Mutational analysis of a nanobody modelled against a bacterial cupin

The target is a bacterial cupin domain-containing protein. Its site combines β-strands bearing hydrophobic and charged side chains with neighbouring loops rich in histidine.

The target sequence is MKYTHLNQQPTTKVSHNSAIDKQTMISSGQIDNLVYFSKACFPPGEIAAGHTHHDMTEVFFIDSGNGEFAINKQIIELTAGSCITIEPGDWHELRNTGDKPLKVTYFGLLTPVNC

The starting binder, a nanobody numbered sequentially along its chain, is QVQLVESGGGLVQPGGSLRLSCAASGFNFSYREMNWYRQVPGQGLEWVTSINTDGNTYYADSVKGRFTVSRDNPKSTVSLQMNSLKPEDTGVYYCMARHGPLSDDYHWGQGTQVTVSS

Backbone model:
Amino acid sequence: MKYTHLNQQPTTKVSHNSAIDKQTMISSGQIDNLVYFSKACFPPGEIAAGHTHHDMTEVFFIDSGNGEFAINKQIIELTAGSCITIEPGDWHELRNTGDKPLKVTYFGLLTPVNC
Amino acid sequence: QVQLVESGGGLVQPGGSLRLSCAASGFNFSYREMNWYRQVPGQGLEWVTSINTDGNTYYADSVKGRFTVSRDNPKSTVSLQMNSLKPEDTGVYYCMARHGPLSDDYHWGQGTQVTVSS
Repeated sequence: MKYTHLNQQPTTKVSHNSAIDKQTMISSGQIDNLVYFSKACFPPGEIAAGHTHHDMTEVFFIDSGNGEFAINKQIIELTAGSCITIEPGDWHELRNTGDKPLKVTYFGLLTPVNC
Repeated sequence: QVQLVESGGGLVQPGGSLRLSCAASGFNFSYREMNWYRQVPGQGLEWVTSINTDGNTYYADSVKGRFTVSRDNPKSTVSLQMNSLKPEDTGVYYCMARHGPLSDDYHWGQGTQVTVSS
């Protein structure tokens, strides 16, 4: 059994957007194939710039706030309770389009390429 | 095992140029965002630049217009061209790989020293 608490985790920043705080509750190497299990807080108007990963599946759960997920050529509107799976190869960009903090819980799973 | 090895650091005069290189092994380089960070004396670790898997680049305000990041996926290398160097650019430069900007699966190199001094 393993126990952590969000309040015990150091806060780090998104590399090209230092306004976005994140905290990792389960780090890589602790659970097979789990890359991380984390929480992030996007202030109003902030964006995690779009990118793609080909060997990882990401799941995002919206804890609170409103926003958009731009996924390939689609825009998905987000509210609390929204749950989005980003599959390998999906270009994706997470945006806080609301006027309140957008809080998300998210994790990544290693996904074999060409299995 | 994952390895990142920086090279190209050294001593240079203000206004000079250096090109840093980071050689990667032990992972699929083309599937990772590559980053440069620097440790400036008396300060914390500072983000300098990122290049994502699509080739898009991002720069800290303090280096925009002077630094250019690039990647060569077939050679598994990321490079940092540093022009118009200033004494405040002095520090240890680290490359770092991760899945994306929200990931905490960091792999760090050992660093290369850049000294800008007359």

All structures and outcomes come from computational prediction, and none has been confirmed by experiment. Each mutant is built from and compared with the reference, the best design up to that point. Mutations are always in the binder.

The binder is first altered by Asp54→Glu + His99→Phe. In CDR2, Asp54 grazes target His51, Thr52 and Trp91, while His99 in CDR3 rests on target Val35 and Met56 and hydrogen-bonds to Asp55. The predicted grip is greatly loosened. No reliable pose emerges, so neither mutation can be singled out.

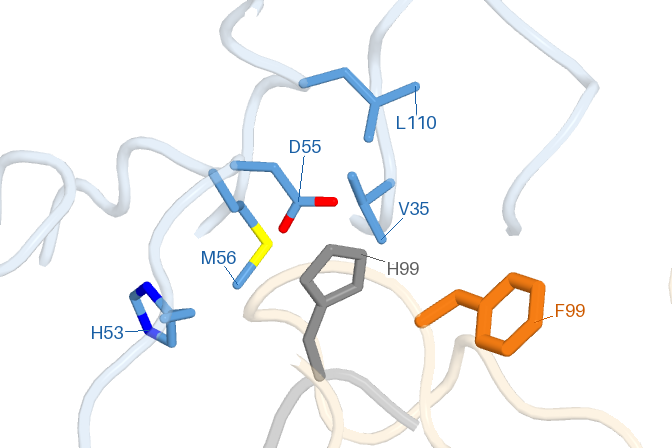
His99→Phe overlaid on the reference pose near target Val35, Asp55 and Met56, with the old side chain gray, the new one orange and target residues blue. These views use one predicted model apiece and draw its polar contacts as dashes; the text counts only contacts that most of the models share.

His99→Phe + Asp105→Glu pairs the same phenylalanine with a longer acid at CDR3 position 105, where aspartate lies against target Val35. The result is a large loss in predicted binding. The placement is again uncertain, and although phenylalanine cannot keep the histidine's hydrogen bond, the cause is unresolved.

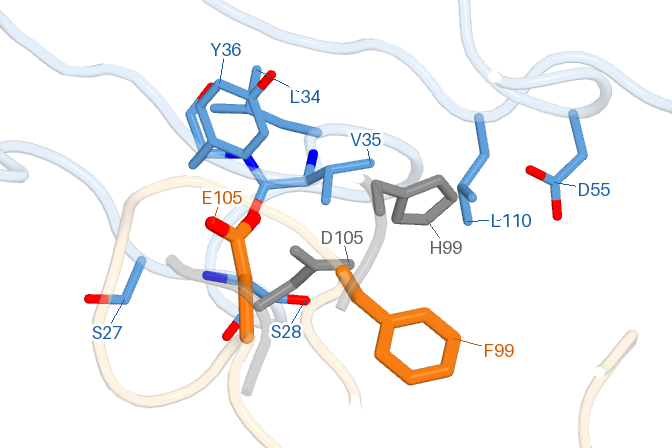
His99→Phe + Asp105→Glu overlaid on the reference pose near target Ser28, Val35 and Asp55.

Asp54→Glu + Asp105→Glu lengthens the acids beside target Trp91 and Val35, respectively. This mutant is expected to bind far less readily. It has no dependable pose even with His99 intact, so losing the histidine cannot account for every setback.

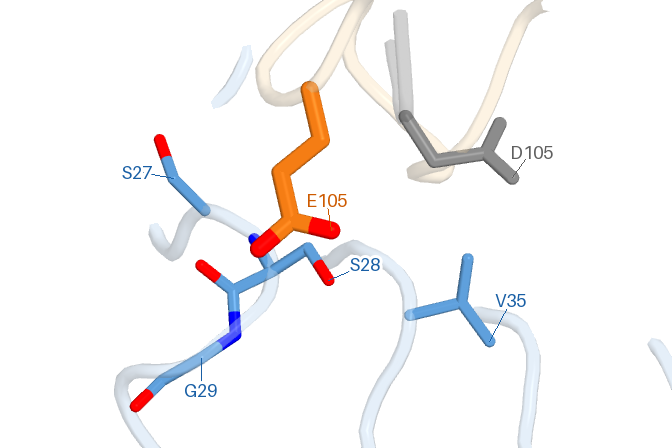
Asp105→Glu overlaid on the reference pose near target Ser27, Ser28 and Val35.

Arg98→Gln + His99→Phe + Asp105→Glu revisits the two CDR3 residues on target Val35 and includes Arg98, which hydrogen-bonds to target Ser15 but lies near the like charge of Lys22. The prediction is an improvement, and this mutant becomes the reference. Gln98 keeps the hydrogen bond, Phe99 packs against target Val35, Met56 and Leu110, and Glu105 makes no persistent contact. Only Arg98→Gln separates this design from the second mutant, so it is decisive in this background, probably by relieving repulsion from the target lysine.

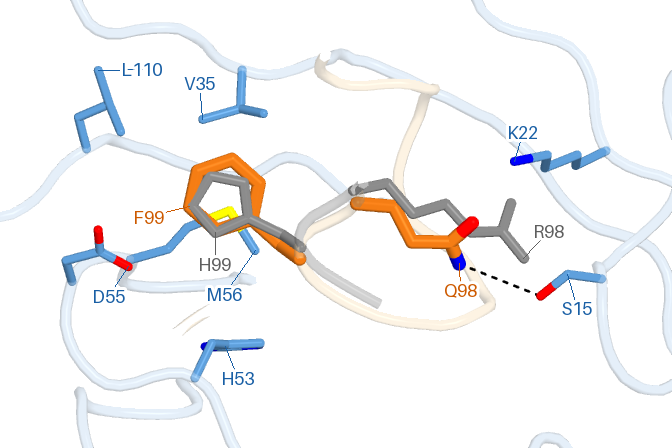
Arg98→Gln and His99→Phe beside target Ser15, Lys22, Val35 and Met56.

Next comes Tyr31→Ile + Glu33→Tyr + Pro101→Asn. In CDR1, Tyr31 lies on target His54, Asp55 and Val113, and Glu33 hydrogen-bonds to target His16, while Pro101 in CDR3 meets target His16 and His51. The modelled grip weakens sharply, and no credible pose is found. Replacing proline may relax the loop, but three contacts change at once.

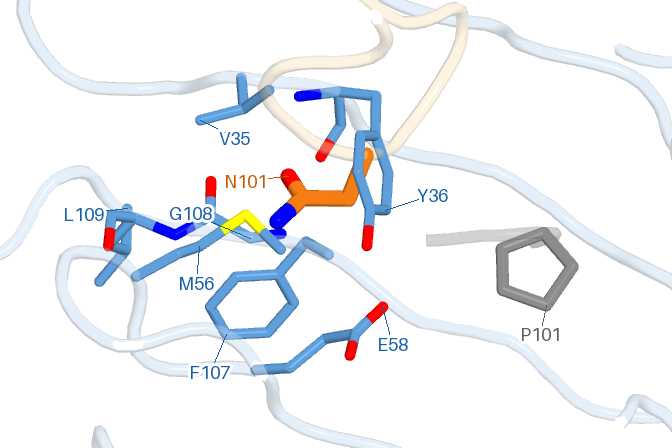
Pro101→Asn overlaid on the reference pose near target Tyr36, Met56 and Glu58.

Tyr31→Leu + Ser103→Pro changes the same tyrosine and a CDR3 serine that touches target Tyr36 and hydrogen-bonds through its backbone to Lys22. Computed binding falls far below the reference, without a settled pose. Proline restricts the backbone and lacks an amide hydrogen, which could disturb this contact, although losing the tyrosine may matter too.

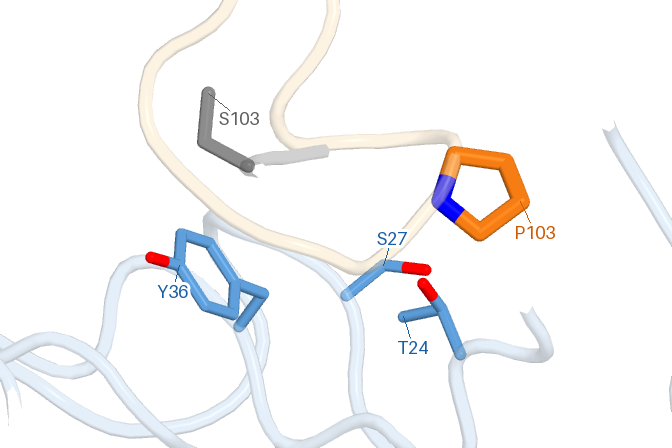
Ser103→Pro overlaid on the reference pose near target Thr24, Ser27 and Tyr36.

Glu33→Phe + Tyr106→Glu replaces the acid bonded to target His16 and a CDR3 tyrosine with no stable contact in the reference. The binder is now predicted to bind more readily, and both mutations are carried forward. Phe33 brushes target Ser15, His16 and Ala49, Glu106 just reaches target Lys22, and binder Asn35 gains a hydrogen bond to target Ser15. An acid near the lysine is plausibly favourable, but these light contacts do not show which mutation helps.

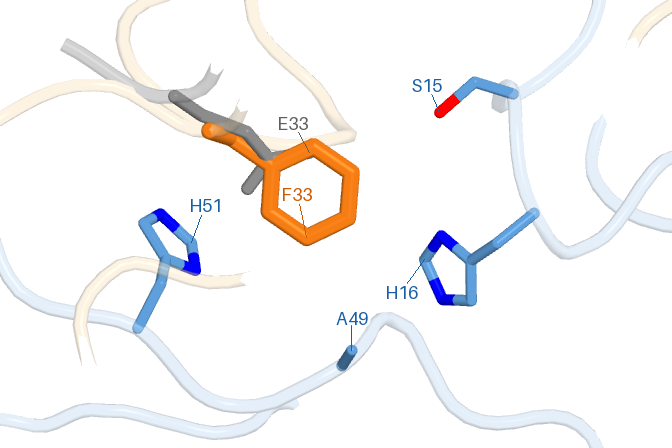
Glu33→Phe beside target Ser15, His16, Ala49 and His51.

Asp54→Ile + Pro101→Thr alters a marginal contact with target Trp91 and the proline now nestled among target His16, Ala48 and His51. The prediction is a severe regression, with no trustworthy pose. Proline's compact, rigid ring may be hard to replace, though the isoleucine could also be responsible.

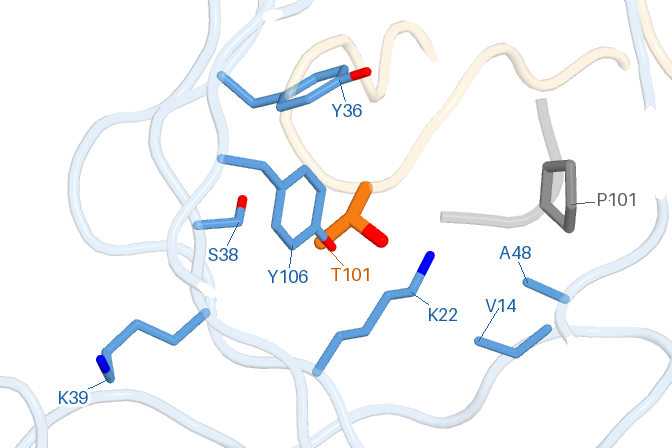
Pro101→Thr overlaid on the reference pose near target Val14, Ala48 and Tyr106.

The binder is then altered by Tyr58→Glu + Leu102→Gln + Glu105→Asp. Tyr58 in CDR2 covers target His16 and Ala49, and Leu102 in CDR3 sits among target Phe42, Ala48, Phe60 and Tyr106. Glu105 now contacts target Ser28 and Val35. The expected grip is much looser, and the pose is indeterminate. A polar amide in a largely aromatic pocket is a likely cost, though it is not tested alone.

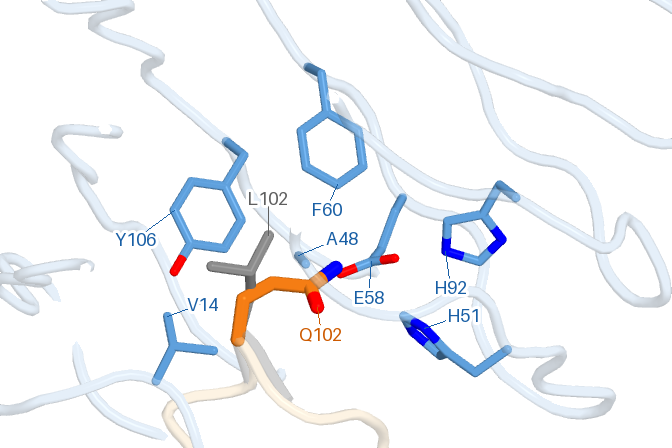
Leu102→Gln beside target Val14, Ala48, Phe60 and Tyr106.

Asn52→Asp + Tyr58→Asp places two acids in CDR2. Asn52 hydrogen-bonds to the backbone of target Gly50 and leans on His51, while Tyr58 covers target His16 and Ala49. The result is a large predicted loss. Both aspartates make only glancing contact, and binder Asn35 loses its bond to target Ser15. Short, charged side chains probably pay for partial burial here while providing little packing.

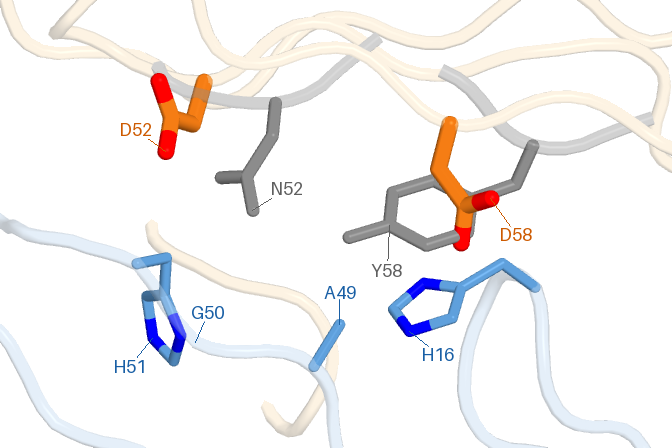
Asn52→Asp + Tyr58→Asp beside target His16, Ala49, Gly50 and His51.

Asn52→Gln + Tyr58→Phe + Pro101→Ser changes the same pair conservatively, along with the proline against target His16, Ala48 and His51. The mutant is modelled as binding far less readily and cannot be placed with confidence. Since the CDR2 mutations retain amide and aromatic character, suspicion falls on the proline, without proof.

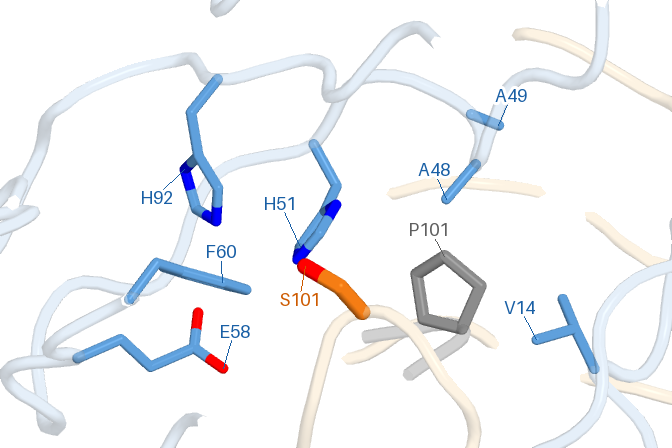
Pro101→Ser overlaid on the reference pose near target Ala48, Ala49 and His51.

Phe33→His + Pro101→Leu exchanges the ring that skims target Ser15, His16 and Ala49 and puts a larger hydrophobe at the proline's position by target His51. The computed outcome is a steep regression, again without a reliable pose. Polar and nonpolar replacements for Pro101 have now both accompanied large losses, suggesting that its shape matters.

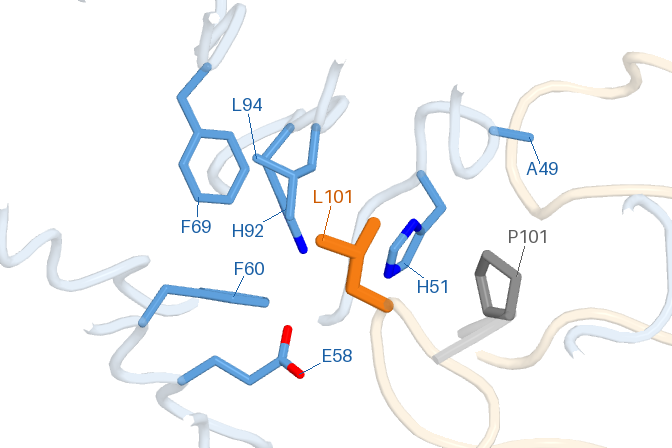
Pro101→Leu overlaid on the reference pose near target His51, Glu58 and Phe60.

Asn28→Ile + Phe99→Tyr changes a CDR1 residue hydrogen-bonded to target Asp55 and the ring on target Val35, His53 and Met56. The predicted grip stays about as it was, and the reference is retained. Ile28 only grazes target Asp55 and Val113, whereas Tyr99 keeps the phenylalanine's partners. The hydrogen bond therefore seems dispensable, and the extra hydroxyl tolerated.

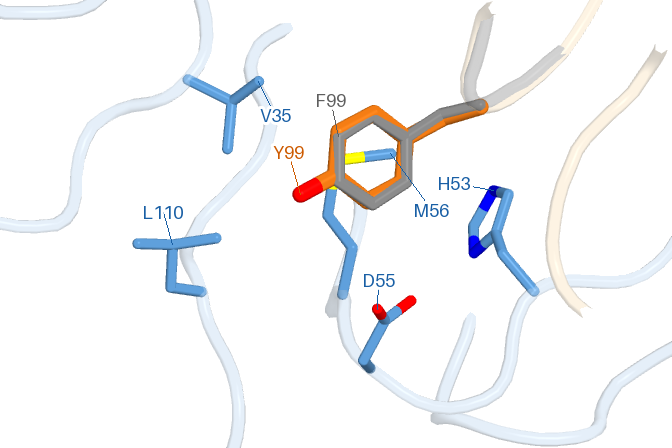
Phe99→Tyr beside target Val35, His53, Asp55 and Met56.

Tyr58→Ser + Phe99→Pro + Asp104→Trp replaces the rings on target His16 and Val35, together with a CDR3 acid that forms a salt bridge with target Lys22 and a hydrogen bond with Thr24. Predicted binding suffers a large loss, and no convincing pose remains. Removing two packing surfaces and an ion pair offers several possible causes.

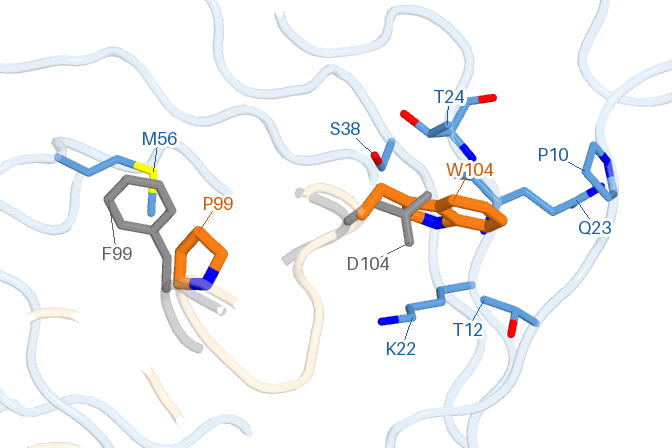
Asp104→Trp and Phe99→Pro overlaid on the reference pose near target Lys22, Thr24 and Met56.

Asn52→Thr + Tyr58→Arg returns to the residues facing target Gly50 and His51, and His16 and Ala49, respectively. The binder is expected to bind much as before, so the reference stands. Thr52 makes only slight contact with target Gly50, but Arg58 preserves the tyrosine's packing. Set against the double aspartate mutant, this suggests that the asparagine's hydrogen bond can be spared and that a long side chain can stand in for the ring.

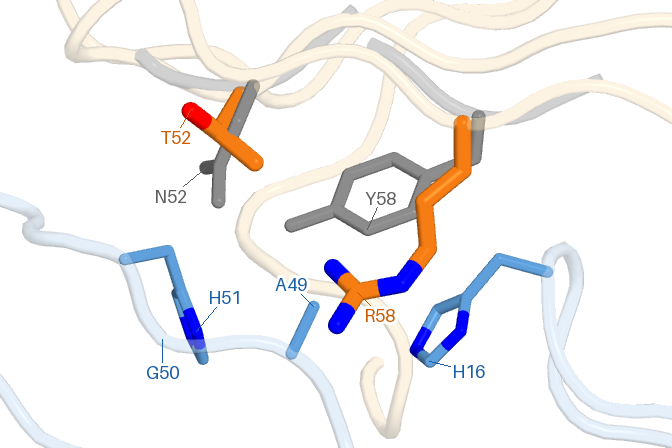
Asn52→Thr + Tyr58→Arg beside target His16, Ala49, Gly50 and His51.

Gln98→Arg + Leu102→Val restores arginine where glutamine bonds to target Ser15 and shortens the leucine among target Phe42, Phe60 and Tyr106. The prediction is a major regression. The binder adopts a different pose, with Arg98 forming a salt bridge to target Asp55 and Val102 lying on target His16, outside the pocket. Renewed repulsion and a shortened anchor could each disfavour the original arrangement.

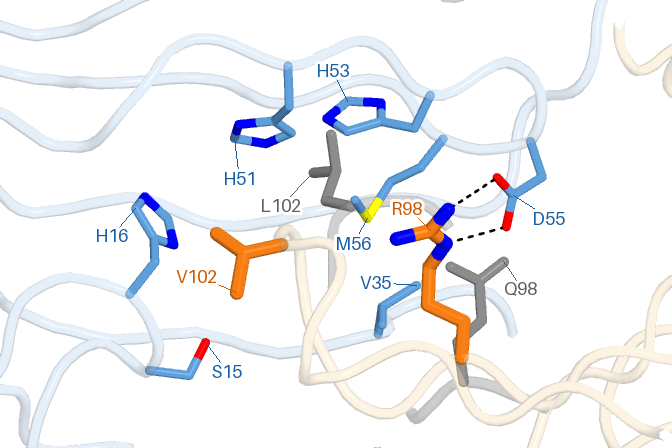
Gln98→Arg + Leu102→Val near target His16, Val35 and Asp55, with the reference binder overlaid on the mutant's pose.

The binder is next altered by Asp54→Glu + Asn56→Asp, both in CDR2. Asp54 just reaches target Trp91, and Asn56 has no lasting contact. The predicted grip is tightened, and this mutant becomes the reference. Glu54 hydrogen-bonds to target Thr52 and packs against Trp91, while Asp56 remains without a steady partner. Glutamate's longer reach is a plausible explanation, but it is not isolated, and the same mutation accompanied large losses in the starting background.

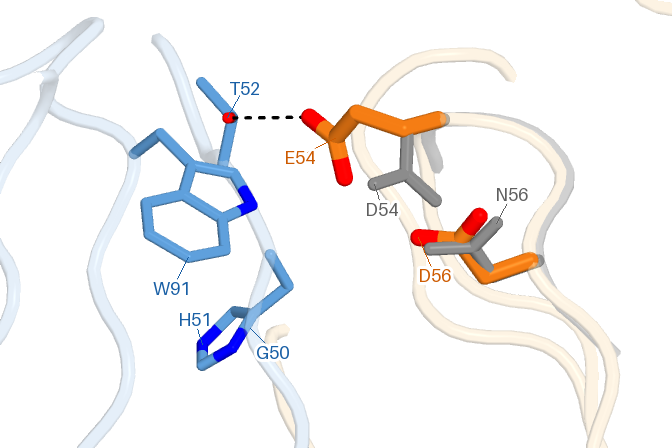
Asp54→Glu + Asn56→Asp beside target Gly50, His51, Thr52 and Trp91.

This design is the best overall, carrying Glu33→Phe + Asp54→Glu + Asn56→Asp + Arg98→Gln + His99→Phe + Asp105→Glu + Tyr106→Glu. It is predicted to bind far better than the starting nanobody, although confidence in its interface is only moderate.

Its sequence is QVQLVESGGGLVQPGGSLRLSCAASGFNFSYRFMNWYRQVPGQGLEWVTSINTEGDTYYADSVKGRFTVSRDNPKSTVSLQMNSLKPEDTGVYYCMAQFGPLSDEEHWGQGTQVTVSS

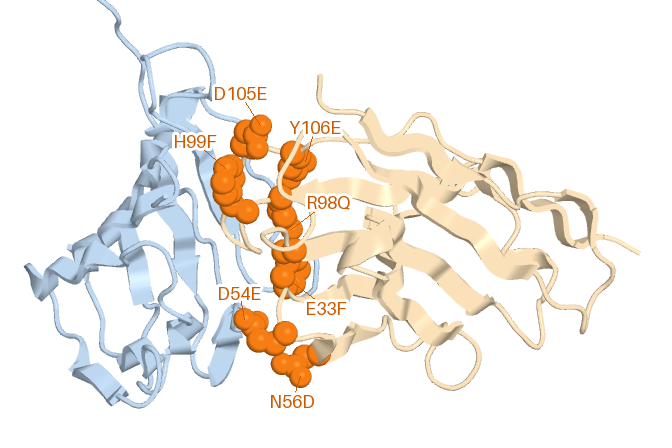
The final complex, with the target pale blue, the binder pale orange and side chains that differ from the start as orange spheres.

The predictions favour an interface centred on CDR3. Leu102 occupies the pocket of target Phe42, Ala48, Phe60 and Tyr106, Pro101 fits against target His16 and His51, and phenylalanine or tyrosine at position 99 covers target Val35, His53 and Met56. Around target Lys22 they favour neutral or acidic partners: Gln98 bonds to nearby target Ser15, while Asp104 and Glu106 both form salt bridges to the lysine in the final model.

At the periphery, the best model sets Tyr31 and Arg32 against target Asp55, Phe33 against target His16 and Ala49, and Glu54 against target Thr52 and Trp91. Position 58 accepts tyrosine or arginine, and the hydrogen bonds of Asn28 and Asn52 appear negotiable. The predictions argue against arginine at 98, paired aspartates at 52 and 58, a shorter or polar residue at 102, and replacement of Pro101. Most of these preferences are inferred from combined mutations, and a mutation that accompanies a predicted loss in one background can belong to a gain in another.